Our target is the SgrAlc control protein from Pseudomonadota: MGPTSNFGPVIRSLRQRQRWSQERLAELANLNRTYVGEIERGDVVPSLLTAHKLAVALQTPLSVLIARCEHRATACGSGKPAGN

We start from this 94-residue minibinder: MSDADREDRRRYEVEAEEFRRTLREQRREFEKLDLSDDNRDATSRFLGLLEYRFEYIQDSGLPAREKLRQVERLSRQFLEFLIDFYSRFLKAQR

Folding the sequences together gives this model.
Amino acid sequence: MGPTSNFGPVIRSLRQRQRWSQERLAELANLNRTYVGEIERGDVVPSLLTAHKLAVALQTPLSVLIARCEHRATACGSGKPAGN
Amino acid sequence: MSDADREDRRRYEVEAEEFRRTLREQRREFEKLDLSDDNRDATSRFLGLLEYRFEYIQDSGLPAREKLRQVERLSRQFLEFLIDFYSRFLKAQR
Repeated sequence: MGPTSNFGPVIRSLRQRQRWSQERLAELANLNRTYVGEIERGDVVPSLLTAHKLAVALQTPLSVLIARCEHRATACGSGKPAGN
Repeated sequence: MSDADREDRRRYEVEAEEFRRTLREQRREFEKLDLSDDNRDATSRFLGLLEYRFEYIQDSGLPAREKLRQVERLSRQFLEFLIDFYSRFLKAQR
């Protein structure tokens, strides 16, 4: 999986640190909850507008989200068991 | 014109404005980076191609629904490029 597949997991991680449900993030970003779930799972790649809305909702610049895709890809190279 | 067409046009305008904003921002960001000649050429060509395709969509006589679909597709390609580029660039900086 390339760095692009890490965008969803990065969004999920930041949402979980805020202790928000997917529904809460969707509300804050003015997005459909099902669509947020699809993005977090990596089922779809969002548009720039959607990615920006998520960034604003998570109070994290889009550039930082993009940078974290590289960091997560580097760290997540193995089949880690521990249910994470 | 129908309500659906009006809504598609509104959505297109919002997507298009975000695309233009991101294109301007990324040009400025790439100018600030100390890019290798190869990376400078690659980013310049890609942003140029994106701008050309966006202008085609903008200037087309296509229905609003189709213009929206095309700008959304182009916008996703832009995001994919940015993630791929910065991931490789930051890894090289390590």

The site is largely helical. On the target, a loop carrying V45, P46 and S47 leads into L48, L49 and H52, and the surface continues across I66 and C69 to P3, T4 and F7. The binder's first helix lies against the L48 and L49 region, while its third helix runs from the loop toward F7. Every structure and binding effect you will meet here is computed, and none is measured. Each mutant is made from, and compared with, the best design so far, which we call the reference.

We begin with V to L at position 14 and K to R at position 91, a mutant predicted to enhance affinity. Binder V14 rests against target L49, whereas the longer leucine only grazes it. Lysine and arginine at 91 both just brush target E70, and binder E80 gains a contact with target T4. These small shifts do not clearly explain the gain. Both mutations go into the reference.

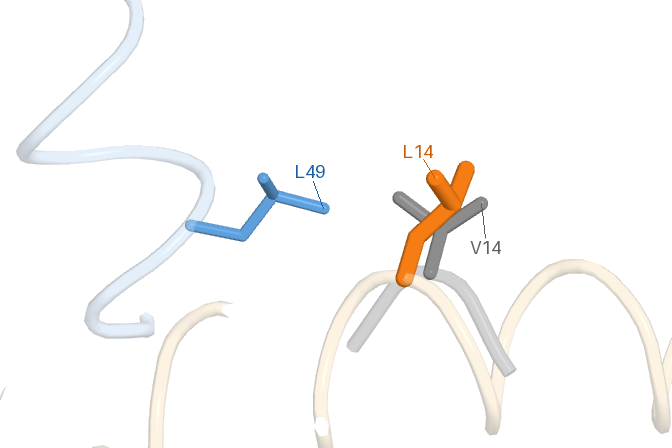
V to L at position 14, with the old side chain in gray, the new one in orange and target L49 in blue. The close-ups each come from a single predicted structure, whose polar contacts are dashed; the description keeps to bonds found in a majority of the models.

Consider E to R at position 15 with Y to W at position 86. Relative to the reference, predicted affinity is greatly lowered. Binder E15 hydrogen-bonds to target S47 and lies against L49, while binder Y86 covers target I66. The mutant cannot be placed reliably on the target. Arginine may fail to replace glutamate as a hydrogen-bond acceptor, or tryptophan may be too bulky. We keep neither.

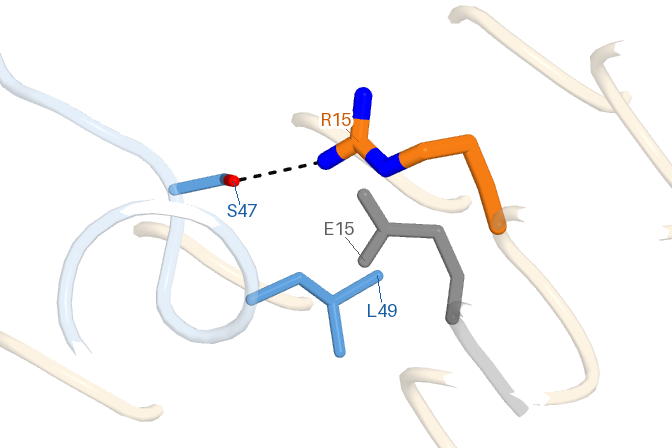
E to R at position 15, beside target S47 and L49.

For the mutant with S to Q at position 75 and I to V at position 83, computed affinity is far lower. The small binder S75 hydrogen-bonds to the backbone of target L48, and binder I83 nestles among target P3, T4, F7, I66 and C69. No dependable bound structure emerges for the mutant. Glutamine is plausibly too long for the first site, and valine too short for the second.

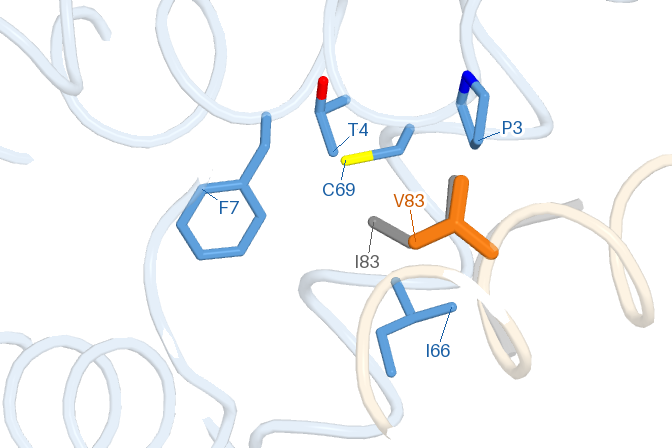
I to V at position 83, among target P3, T4, F7, I66 and C69.

Carrying E to V at position 18 and I to D at position 83, the binder is predicted to bind far worse than the reference. Binder E18 lies across target L48, L49 and H52, but the mutant's placement is too uncertain to tell us what valine does there. Aspartate at 83 would bring a charge into largely nonpolar surroundings, which makes it the likelier culprit on chemical grounds.

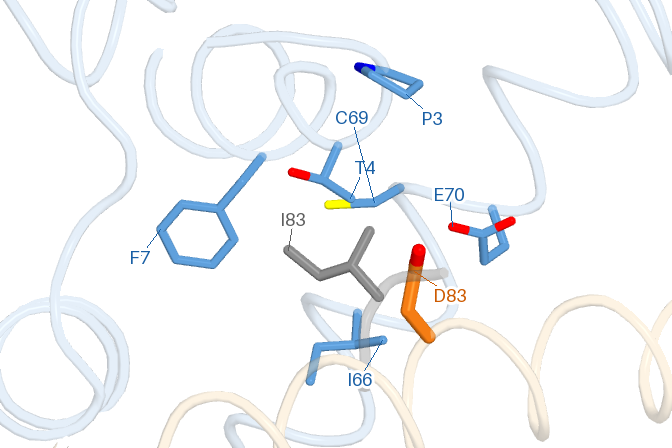
I to D at position 83, with target P3, T4, F7, I66, C69 and E70.

When we introduce S to A at position 75 and S to D at position 87, modelled binding declines sharply, and no convincing complex forms. Alanine lacks the hydroxyl that serine can offer to the backbone of target L48. Binder S87 sits against target E70, so aspartate could set two negative charges side by side. Either might account for the loss.

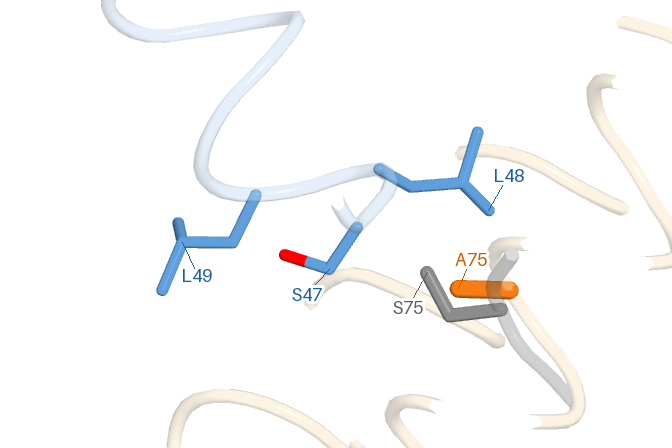
S to A at position 75, overlaid on the reference pose near target S47, L48 and L49.

Next comes L to Q at position 14 with E to K at position 15, which the prediction classes as strongly affinity-reducing. Binder L14 has only a glancing contact with target L49, while binder E15 holds the hydrogen bond to target S47. The mutant has no trustworthy pose. Once again position 15 has turned positive, which suggests that the acceptor matters, though the polar glutamine may contribute.

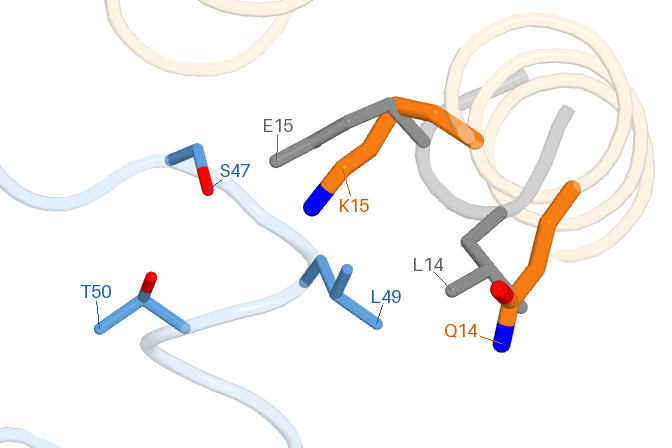
E to K at position 15 and L to Q at position 14, overlaid on the reference pose near target S47, L49 and T50.

Now take E to G at position 18 with D to E at position 84. Expected affinity falls far below that of the reference, and the binding arrangement becomes uncertain. Glycine removes the side chain that meets target L48, L49 and H52, and its flexibility may weaken the binder's first helix. Binder D84 touches target P3, where a longer acid could also fit less well.

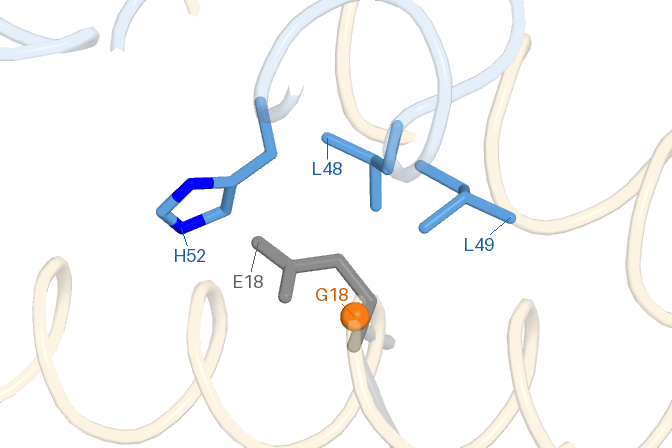
E to G at position 18, facing target L48, L49 and H52.

With L to I at position 14 and R to K at position 91, predicted affinity is far lower than the reference's. Isoleucine actually makes fuller contact with target L49 than leucine does, and the restored lysine skims target E70 just as arginine does. The contacts do not explain this result, and the reference keeps L14 and R91.

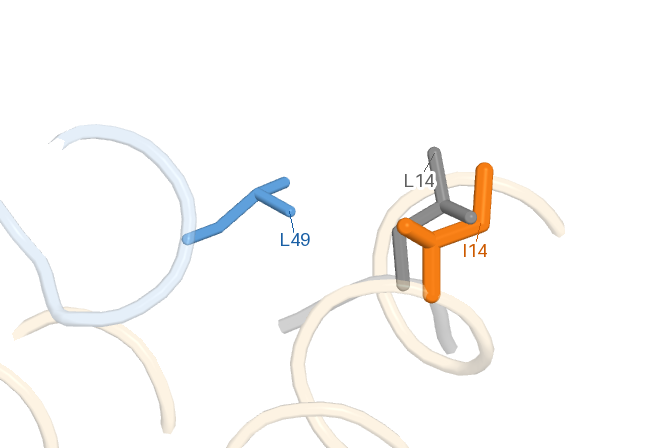
L to I at position 14, next to target L49.

Carrying E to V at position 18 and E to A at position 80, the binder is predicted to bind far better. Valine keeps the contacts with target L48 and L49 and gives up H52. Binder E80 leans on target T4 and V45, whereas alanine scarcely reaches T4. Elsewhere, binder E15 gains hydrogen bonds to the backbone of target L48 and L49, and binder R76 meets target S47. Removing charges beside nonpolar residues may let the helices seat better, though we cannot divide the credit. The result also points to D83 as the problem in the earlier V18 mutant. This becomes the reference.

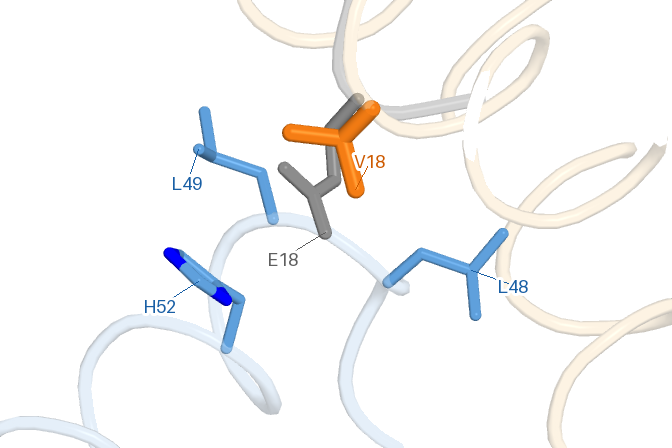
E to V at position 18, with target L48, L49 and H52.

When I to V at position 83 and D to V at position 84 enter this reference, computed binding declines. Binder V83 retains target T4 and C69 but loses P3, F7 and I66. Binder V84 settles against target P3, where aspartate only brushes P3 and T4. Isoleucine's extra carbon seems to supply packing that the neighbouring valine cannot make up for.

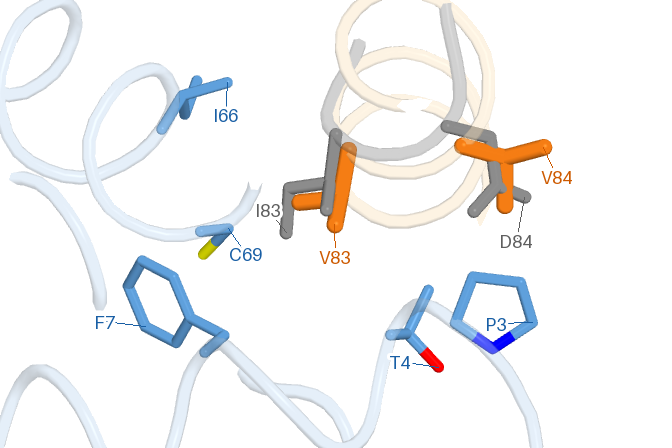
I to V at position 83 and D to V at position 84, with target P3, T4, F7, I66 and C69.

The mutant pairing E to D at position 15 with I to V at position 83 is predicted to be strongly affinity-reducing. It has no well-defined position on the target. Aspartate keeps the charge but is a carbon shorter, so it may fall short of target S47 and the backbone of L48 and L49. Valine probably adds a packing loss of its own.

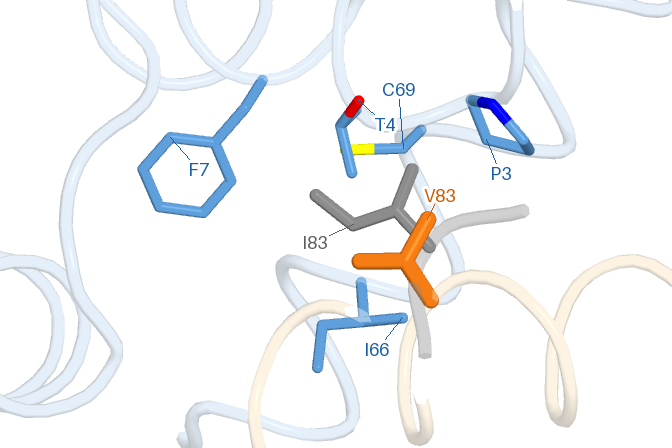
I to V at position 83, surrounded by target P3, T4, F7, I66 and C69.

Consider F to L at position 78 and R to L at position 91. Modelled affinity is greatly lowered. Leucine at 78 still contacts target L48, as phenylalanine does, and position 91 stays at the fringe of target E70, so the contacts offer no explanation. The ring's larger surface or arginine's positive charge could matter, but this pair cannot separate them.

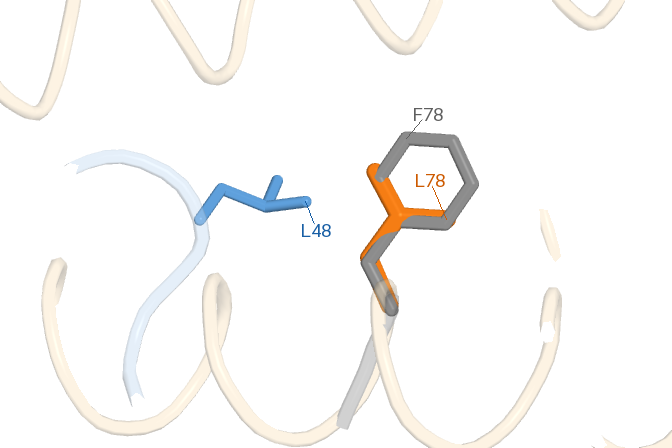
F to L at position 78, against target L48.

For L to A at position 14 with I to Q at position 83, expected affinity is far lower. Alanine, like leucine, hardly meets target L49. Glutamine hydrogen-bonds to target S5 and keeps F7 and C69, but loses P3, T4 and I66. Other contacts appear: binder V18 with target H52, binder Y86 with target A67, and a hydrogen bond from binder R76 to the backbone of target V45. One reading is that these additions cannot repay the lost nonpolar packing at 83.

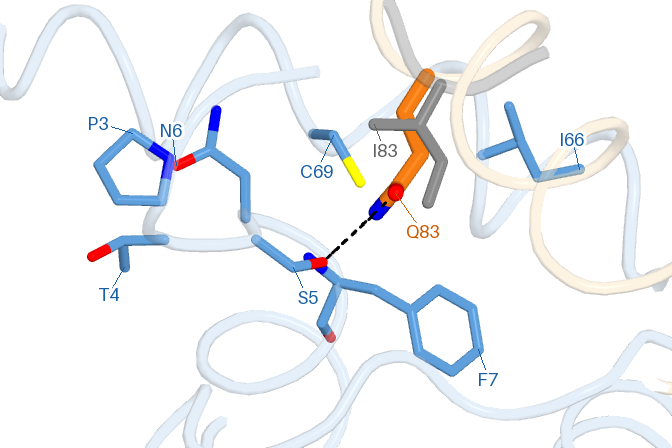
I to Q at position 83, with target residues including S5, F7, I66 and C69.

Carrying L to Y at position 79 and L to M at position 82, the binder is predicted to bind far worse. Binder L79 fits between target P46, L48 and I66, and binder L82 also leans on target I66. The mutant finds no reliable docking arrangement. Tyrosine may be too large and polar for this central spot, and flexible methionine may pack less firmly.

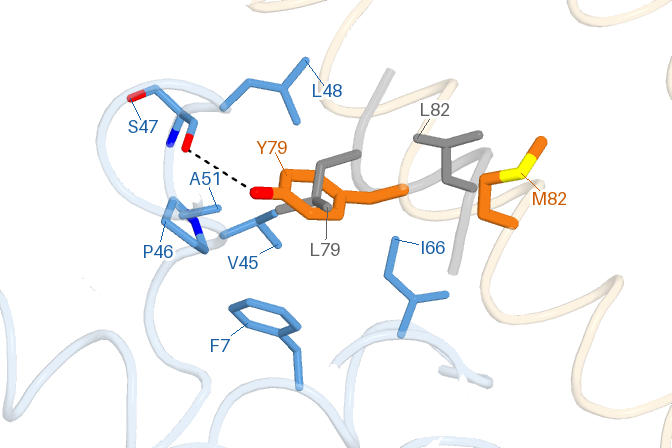
L to Y at position 79 and L to M at position 82, with target residues including P46, L48 and I66.

When V to A at position 18 and Q to R at position 70 are introduced, predicted binding improves. Alanine still touches target L48 and L49, and neither residue at binder position 70 makes a lasting target contact. Binder R21 now rests on target H52, binder T22 hydrogen-bonds to that histidine, and binder L79 reaches target V45. A smaller residue at 18 may let the first helix draw closer, although R70 could help indirectly. Both mutations join the reference.

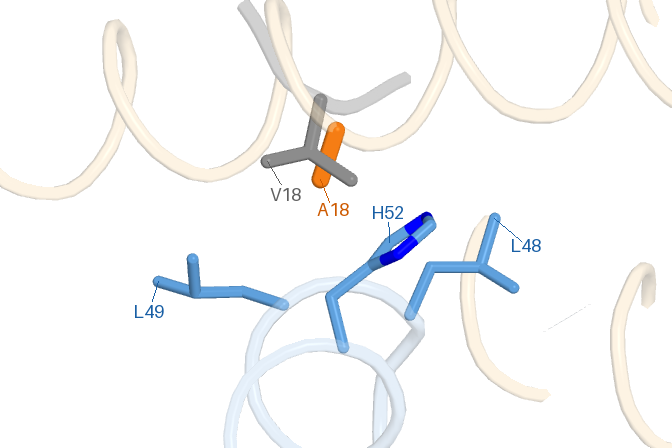
V to A at position 18, beside target L48, L49 and H52.

Then we have A to L at position 18 with E to L at position 29, a mutant computed to reduce affinity. Binder L18 reaches target H52 as well as L48 and L49, but binder R21 and T22 lose their hold on that histidine, and binder Y86 loses target A67. Binder E29 touches target S63, while leucine there has no steady partner. The larger residue at 18 may displace its neighbours, though the change at 29 could also be responsible. The reference stands.

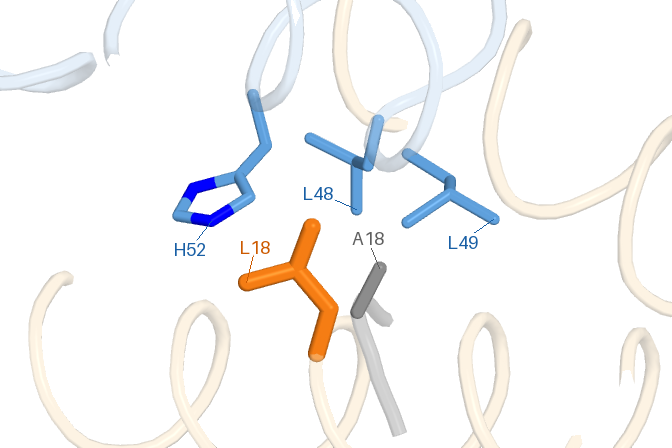
A to L at position 18, facing target L48, L49 and H52.

Consider E to D at position 15 with F to Y at position 78. Predicted affinity is greatly lowered, and the complex cannot be modelled with confidence. The shorter acid may again miss target S47 and the adjoining backbone, while tyrosine adds a hydroxyl where binder F78 meets the nonpolar target L48. Neither mutation is kept.

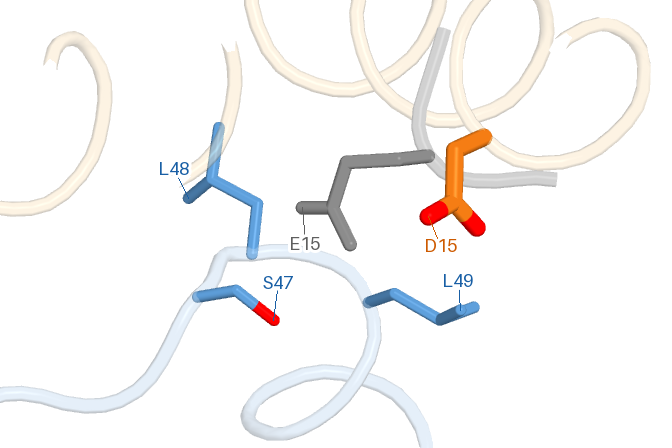
E to D at position 15, overlaid on the reference pose near target S47, L48 and L49.

The best design overall carries V to L at position 14, E to A at 18, Q to R at 70, E to A at 80 and K to R at 91. It is predicted to bind far better than the start, with a confidently modelled interface.

Here is its sequence: MSDADREDRRRYELEAEAFRRTLREQRREFEKLDLSDDNRDATSRFLGLLEYRFEYIQDSGLPAREKLRRVERLSRQFLAFLIDFYSRFLRAQR

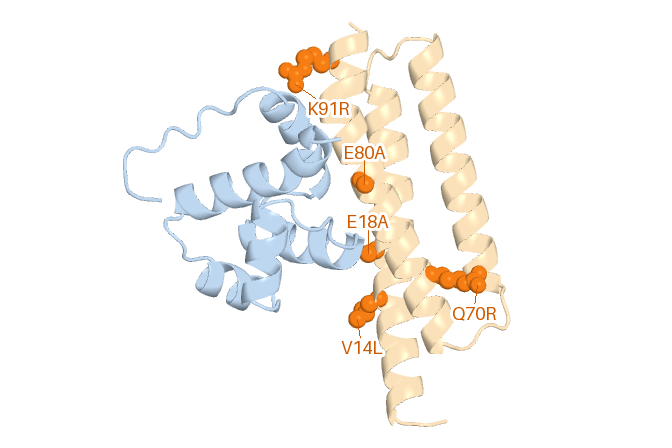
The whole final complex, with the target in pale blue, the binder in pale orange and the side chains that differ from the start as orange spheres.

So what does this target want from a binder? The predictions favor polar anchors of the proper length: glutamate at binder position 15 for target S47 and the backbone of L48 and L49, and serine at binder position 75 for the backbone of target L48. Alongside these they favor nonpolar packing, with binder F78 and L79 on target L48, binder L79, L82 and Y86 on target I66, and binder I83 against target T4, F7 and C69. Small, uncharged side chains suit binder positions 18 and 80, with binder R21 and T22 left free to engage target H52. Binder L14, R70 and R91 belong to the favored design, though their roles are unclear.

Because the mutations come in pairs, each preference is an inference. With that caution, the predictions favor avoiding a shorter or positive side chain at binder position 15, glycine or leucine at 18, replacements at 75 and 78, extra bulk at 79, and anything smaller or more polar than isoleucine at 83.